The target is a putative regulatory protein from Streptococcus.

Target sequence: MLDYYLESDIIDQKILLAILLTEKELTMAAACSQTTLTALKIKQYLRQFNALFKGYLRIELIKSRIYCEVLNDKREAFFMTFLPYQIL

Starting minibinder sequence: PSLLQQLEMARAEVEQRAKELGVVHKRVKLAIVEARTVIKYVKETAGTGSKAKHDQLMRHFIENLEAAMKLVEAVHAAQ

Structure prediction before any mutation:
Amino acid sequence: MLDYYLESDIIDQKILLAILLTEKELTMAAACSQTTLTALKIKQYLRQFNALFKGYLRIELIKSRIYCEVLNDKREAFFMTFLPYQIL
Amino acid sequence: PSLLQQLEMARAEVEQRAKELGVVHKRVKLAIVEARTVIKYVKETAGTGSKAKHDQLMRHFIENLEAAMKLVEAVHAAQ
Repeated sequence: MLDYYLESDIIDQKILLAILLTEKELTMAAACSQTTLTALKIKQYLRQFNALFKGYLRIELIKSRIYCEVLNDKREAFFMTFLPYQIL
Repeated sequence: PSLLQQLEMARAEVEQRAKELGVVHKRVKLAIVEARTVIKYVKETAGTGSKAKHDQLMRHFIENLEAAMKLVEAVHAAQ
């Protein structure tokens, strides 16, 4: 039978982060649609990402658009250390 | 048990199955979006990145896709 190896909210956070890293811009509506999360939950996760990855990644929500940028001198460290292994 | 009770039990079982399938769907979606992210990064750093580190990332997303496929196979085998 299915093995619930990870909590669903951790999986949701990993999906959201991966989408943000792939897209230059993402409207809140598109983020809700692609993740099936509420806007409130997405805002909570964005704050958590900014805190957890301070110094590596910056996420801003401006006029219902989400902008995500990995700092240029931190891209290798972020992708080798955090994305595949340790998002939360 | 009454007919109403029997219908409630069946509804609960259907809801549990749907929740289990939803977890598999989310795991597959995660594997796909992570693969896209890794591929984009490897392409963007093709001229400047380490081949060994690129190979490590590629192996990681392939392993994640394979793990997702095993979950799908397990769901099919349980039916």

All structures and changes in binding described here are a computer model's predictions, not experimental observations.

Problem: What does the substitution A67E, in helix 3 of the starting binder, do to the modelled interaction?

Solution: It gets much weaker. Binder A67 has no lasting contact with the target, yet the mutant cannot be placed reliably, so no lost side-chain contact explains the result. A larger, charged residue may disturb the binder's own helix packing. The starting design remains the current lead.

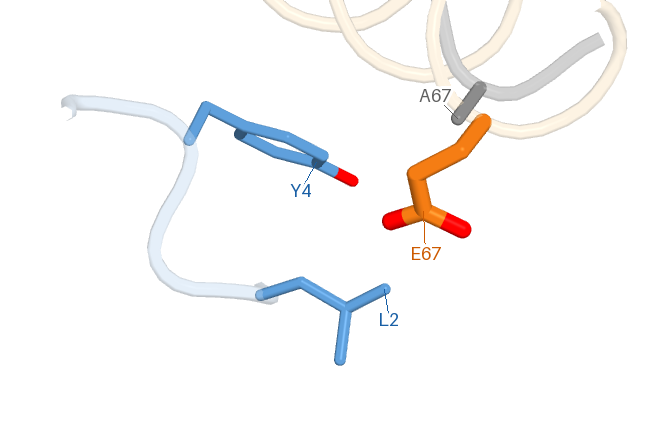
Binder A67E is shown with target L2 and Y4, with the old side chain gray, the new one orange and the target's residues blue. Throughout, dashed lines are the polar contacts of just the one model drawn; only those that persist from model to model count as bonds in the text.

Problem: How does a mutant combining E20H in helix 1, Y41V in helix 2 and L71F in helix 3 fare?

Solution: The modelled interaction gets far weaker, and no dependable binding arrangement emerges. In the lead, binder Y41 rests against target R75 and F79, while binder E20 only grazes target Y4 and binder L71 has no regular partner. Valine is too short to replace a tyrosine ring, making Y41V a natural suspect, but the three effects cannot be separated. None is kept.

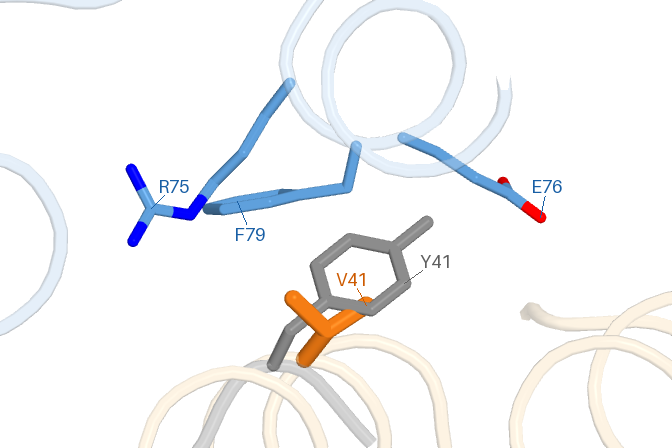
Binder Y41V is shown with target R75, E76 and F79.

Problem: What happens when E44D in helix 2 joins L57Q and A78I in helix 3?

Solution: A much weaker modelled interaction results, with the binder's position uncertain. In the lead, binder E44 forms a salt bridge with target R75, binder L57 lies against target M80, and binder A78 makes no sustained contact. Aspartate keeps the charge with less reach, while glutamine puts a polar amide into a hydrophobic contact. The latter could be costly, though this mutant cannot establish that. The lead is unchanged.

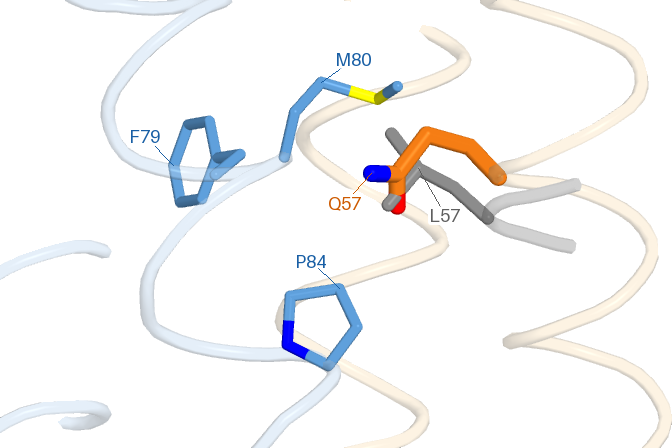
Binder L57Q is shown with target F79, M80 and P84.

Problem: What follows from K29S alone, in helix 2?

Solution: The modelled interaction weakens sharply. Binder K29 does two jobs, leaning on target I15 and hydrogen bonding to the backbone of target Q34. Lysine suits both, with a long hydrocarbon stem and a hydrogen-bond donor at its tip. Serine is probably too short for either, and the mutant has no trustworthy pose. K29 stays.

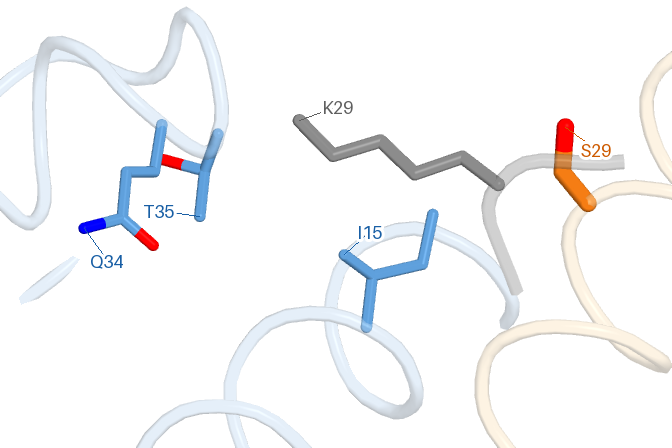
Binder K29S is shown with target I15, Q34 and T35.

Problem: Y41F removes one hydroxyl group from helix 2. What is the effect?

Solution: The modelled interaction gets weaker. Phenylalanine retains the ring that binder Y41 sets against target R75 and F79, yet the mutant's placement is unreliable. The hydroxyl seems to matter, although it has no identified hydrogen bond to the target, so the contacts leave the reason open. The lead keeps tyrosine.

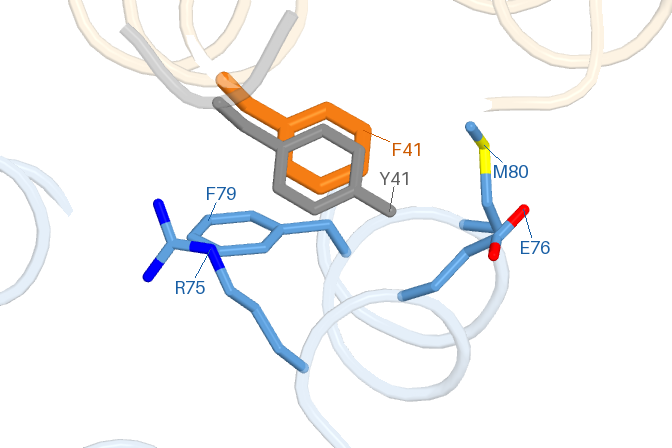
Binder Y41F is shown with target R75, E76, F79 and M80.

Problem: How does the binder respond to L57I in helix 3?

Solution: Its modelled interaction becomes far weaker, and the complex takes no definite shape. Isoleucine is as large and hydrophobic as the leucine that meets target M80, but it branches closer to the backbone and is less favorable in a helix. Shape therefore seems to count as well as hydrophobicity, and L57 is retained.

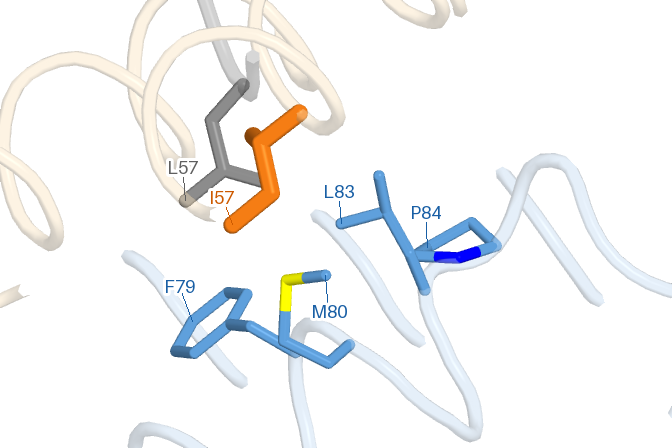
Binder L57I is shown with target F79, M80, L83 and P84.

Problem: What does Y41E do in helix 2?

Solution: It makes the modelled interaction weaker. Glutamate could in principle pair with target R75, but it gives up the ring that meets target F79 and brings a negative charge near target E76. No convincing pose is found. Since phenylalanine also falls short, the site appears to prefer the whole tyrosine, ring and polar tip together. The starting design is still the current lead.

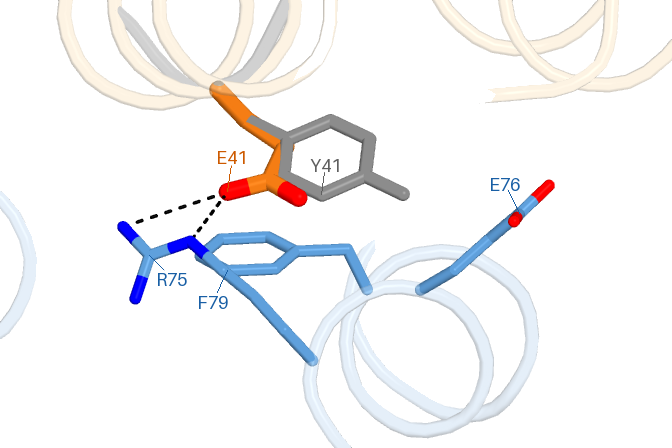
Binder Y41E is shown with target R75, E76 and F79.

Problem: What is the result of K26Y, in helix 2?

Solution: The modelled interaction is much weaker. Binder K26 forms a salt bridge with target D12, hydrogen bonds to target S8 and lies along target I11 and D12. Tyrosine is bulkier and has no positive charge, which may explain why the mutant finds no settled position. Lysine stays.

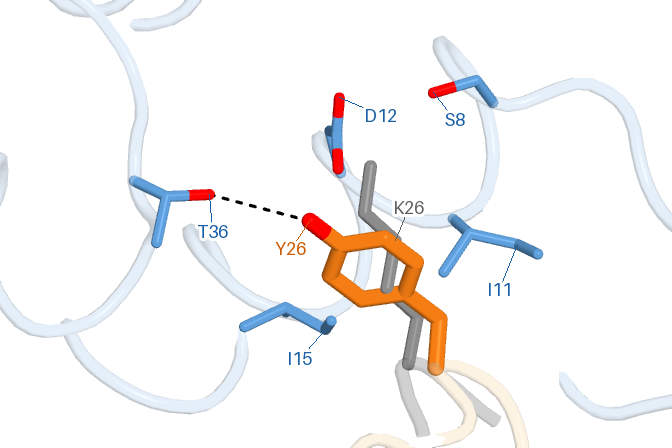
Binder K26Y is shown with target S8, I11, D12 and I15.

Problem: F61Y adds one hydroxyl group to helix 3. What is the effect?

Solution: The modelled interaction gets stronger. Neither the old phenylalanine nor the new tyrosine holds a steady contact with the target, so direct contacts do not explain the gain. The hydroxyl may subtly alter how helix 3 sits. This mutant becomes the current lead.

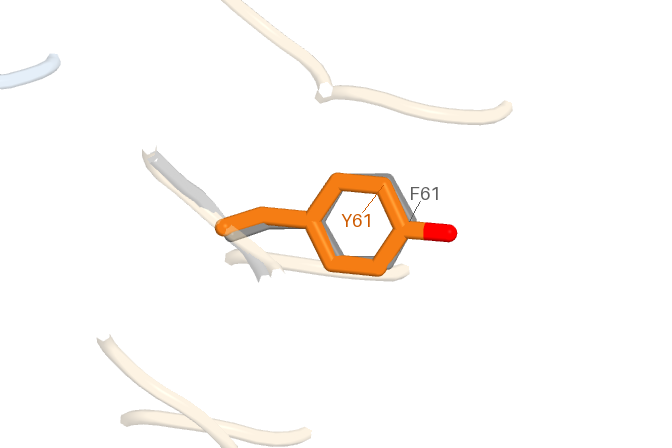
Binder F61Y is shown, with no target residue near enough to be drawn.

Problem: With Y61 in place, what does A67E do in helix 3?

Solution: Again the modelled interaction gets much weaker. Neither alanine nor glutamate here engages the target consistently, but elsewhere binder L30 loses its contact with target I11. Two similar results in different backgrounds suggest an indirect need for alanine, perhaps within the binder's fold. The F61Y design remains the lead.

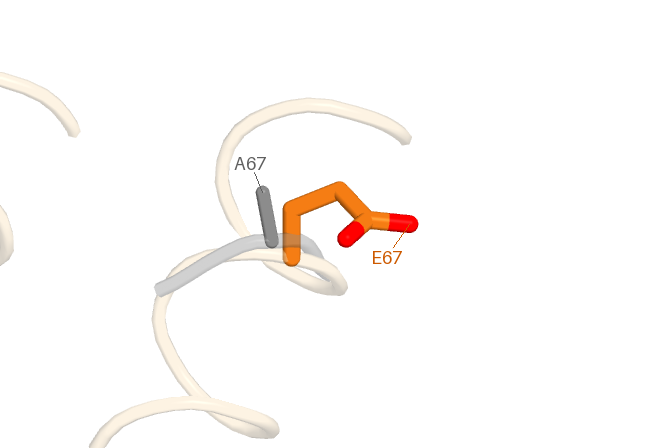
Binder A67E is shown, with no target residue in drawing range.

Problem: How do E34K, Y41F and E44Y, all in helix 2, act together?

Solution: They leave the modelled interaction far weaker, with no reliable pose. Binder E34 brushes target K14, A18 and Q86, so a lysine there could face a like charge. E44Y removes the acid that pairs with target R75, and Y41F has already been unfavorable alone. Any of these could contribute, and all are dropped.

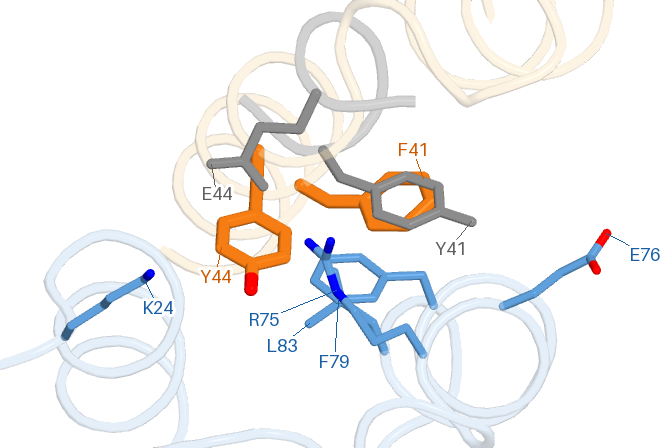
Binder Y41F and E44Y are laid onto the earlier design's pose, with target K24, R75, E76, F79 and L83.

Problem: What comes of combining K26V, R27Y and E34D in helix 2?

Solution: The modelled interaction weakens greatly, and the binder's placement is unresolved. In the lead, binder K26 and R27 form salt bridges with target D12 and E7, respectively. This mutant removes both positive charges and shortens binder E34, which only skims the target. Losing the charge pairs is a plausible cause, though neither is tested separately here. The lead stands.

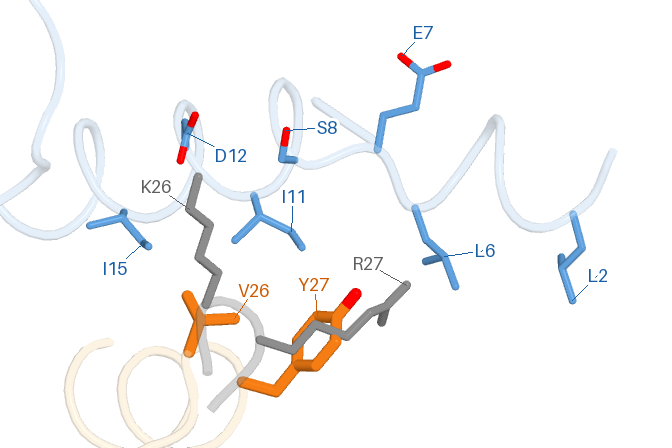
Binder K26V and R27Y are shown with target E7, S8, I11 and D12.

Problem: Where does H60M, in helix 3, take the modelled interaction?

Solution: It gets much stronger. Both histidine and methionine lie against target P84, and a flexible, nonpolar side chain may fit the proline ring better. Meanwhile, binder V23 loses touch with target Y4, binder L30 with target I11, and binder K40 gives up its hydrogen bond to the backbone of target T22. Those contacts are evidently dispensable in this design. The mutant, carrying M60 and Y61, is now the current lead.

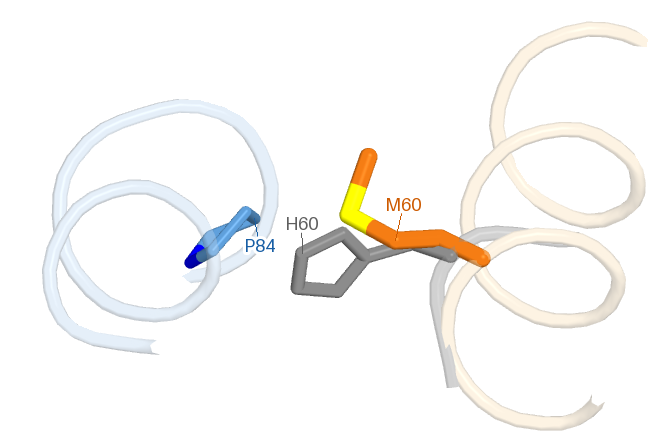
Binder H60M is shown with target P84.

Problem: How does a mutant with K26D, L30Y and R36N in helix 2 compare?

Solution: Its modelled interaction is far weaker, and it has no well-defined pose. K26D puts an acid opposite target D12, where lysine forms a salt bridge. L30Y brings a large ring to where leucine fits against target K14 and I15, while binder R36 only glances off target T22. Repulsion and crowding are both possible, but their shares are unknown. Nothing is carried forward.

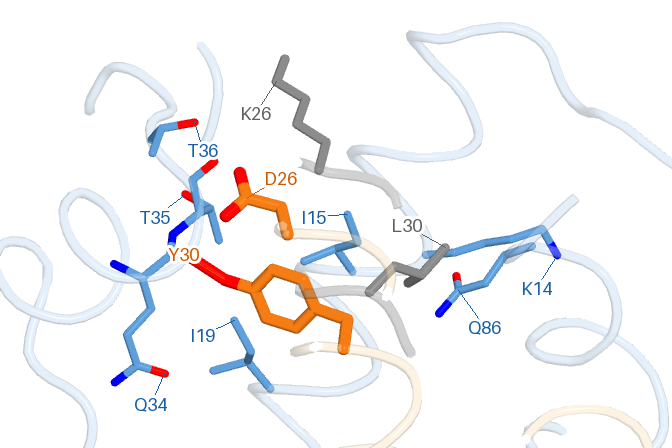
Binder L30Y and K26D are shown with target K14, I15, I19 and Q34.

Problem: What happens with E34Q and E44D in helix 2, plus Y61L in helix 3?

Solution: The modelled interaction gets much weaker. In the current lead, binder E34 has a salt bridge with target K14, whereas neutral glutamine merely brushes target A18 and L83. Binder D44 keeps the bridge to target R75 but loses the one E44 makes to target K24. Binder L61 lacks the tyrosine's light contact with target L83 and P84. Binder V23 and L30 regain target Y4 and I11, apparently without making up the difference. No single substitution can be blamed, and the lead holds.

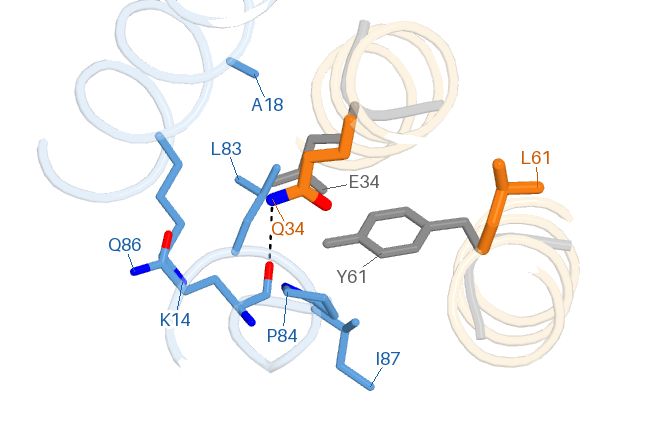
Binder E34Q and Y61L are shown with target K14, A18, L83 and P84.

Problem: What happens with R27E, T37A and E44D, all in helix 2?

Solution: The modelled interaction gets stronger. Binder E27 still meets target I11, but lacks the arginine's salt bridge to target E7 and its contact with target L88. Binder T37 touches target L21 and F79 and hydrogen bonds to target T22 and the backbone of target A18. Its replacement, A37, nestles against target A18 and hydrogen bonds to target T22 through its own backbone. Binder D44 again pairs with target R75 but not K24.

The lost salt bridges do not explain a gain. Small, helix-favoring alanine may let the helix seat better, but the credit belongs to the set. E44D also appears in two much weaker mutants, which shows how little a combination reveals about one member. All three substitutions are kept.

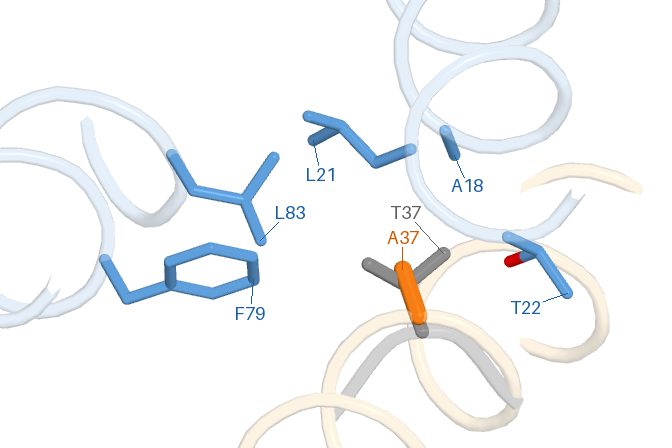
Binder T37A is shown with target A18, L21, T22, F79 and L83.

This mutant is the best design overall. It carries R27E, T37A, E44D, H60M and F61Y, and its modelled interaction is much stronger than the starting design's, with a confidently predicted interface.

Final sequence: PSLLQQLEMARAEVEQRAKELGVVHKEVKLAIVEARAVIKYVKDTAGTGSKAKHDQLMRMYIENLEAAMKLVEAVHAAQ

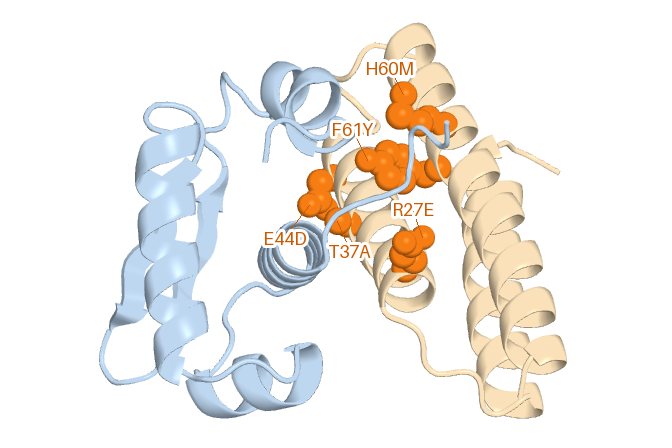
The whole final complex is shown with the target pale blue, the binder pale orange and the side chains that differ from the start as orange spheres.

The predictions favor a binder whose helices 2 and 3 cover hydrophobic patches bordered by matched charges. On helix 2, they favor lysine at binder position 26 for target D12, and at 29 for target I15 and the Q34 backbone. Binder L30, V33 and a small A37 cover the surface around target I15, A18 and I19. Binder position 41 appears to need tyrosine beside target R75 and F79. The best design places acids at binder positions 34 and 44 to meet target K14 and R75, and does without a bridge to target E7.

On helix 3, the predictions favor leucine at binder position 57 against target F79 and M80, with methionine at 60 and tyrosine at 61 beside target P84, while binder K53 pairs with target E76. They argue against removing the charge at binder position 26, shortening K29, or putting glutamate at 67 despite its lack of target contact. Even the conservative binder substitutions Y41F and L57I are best avoided, since both weaken the modelled interaction.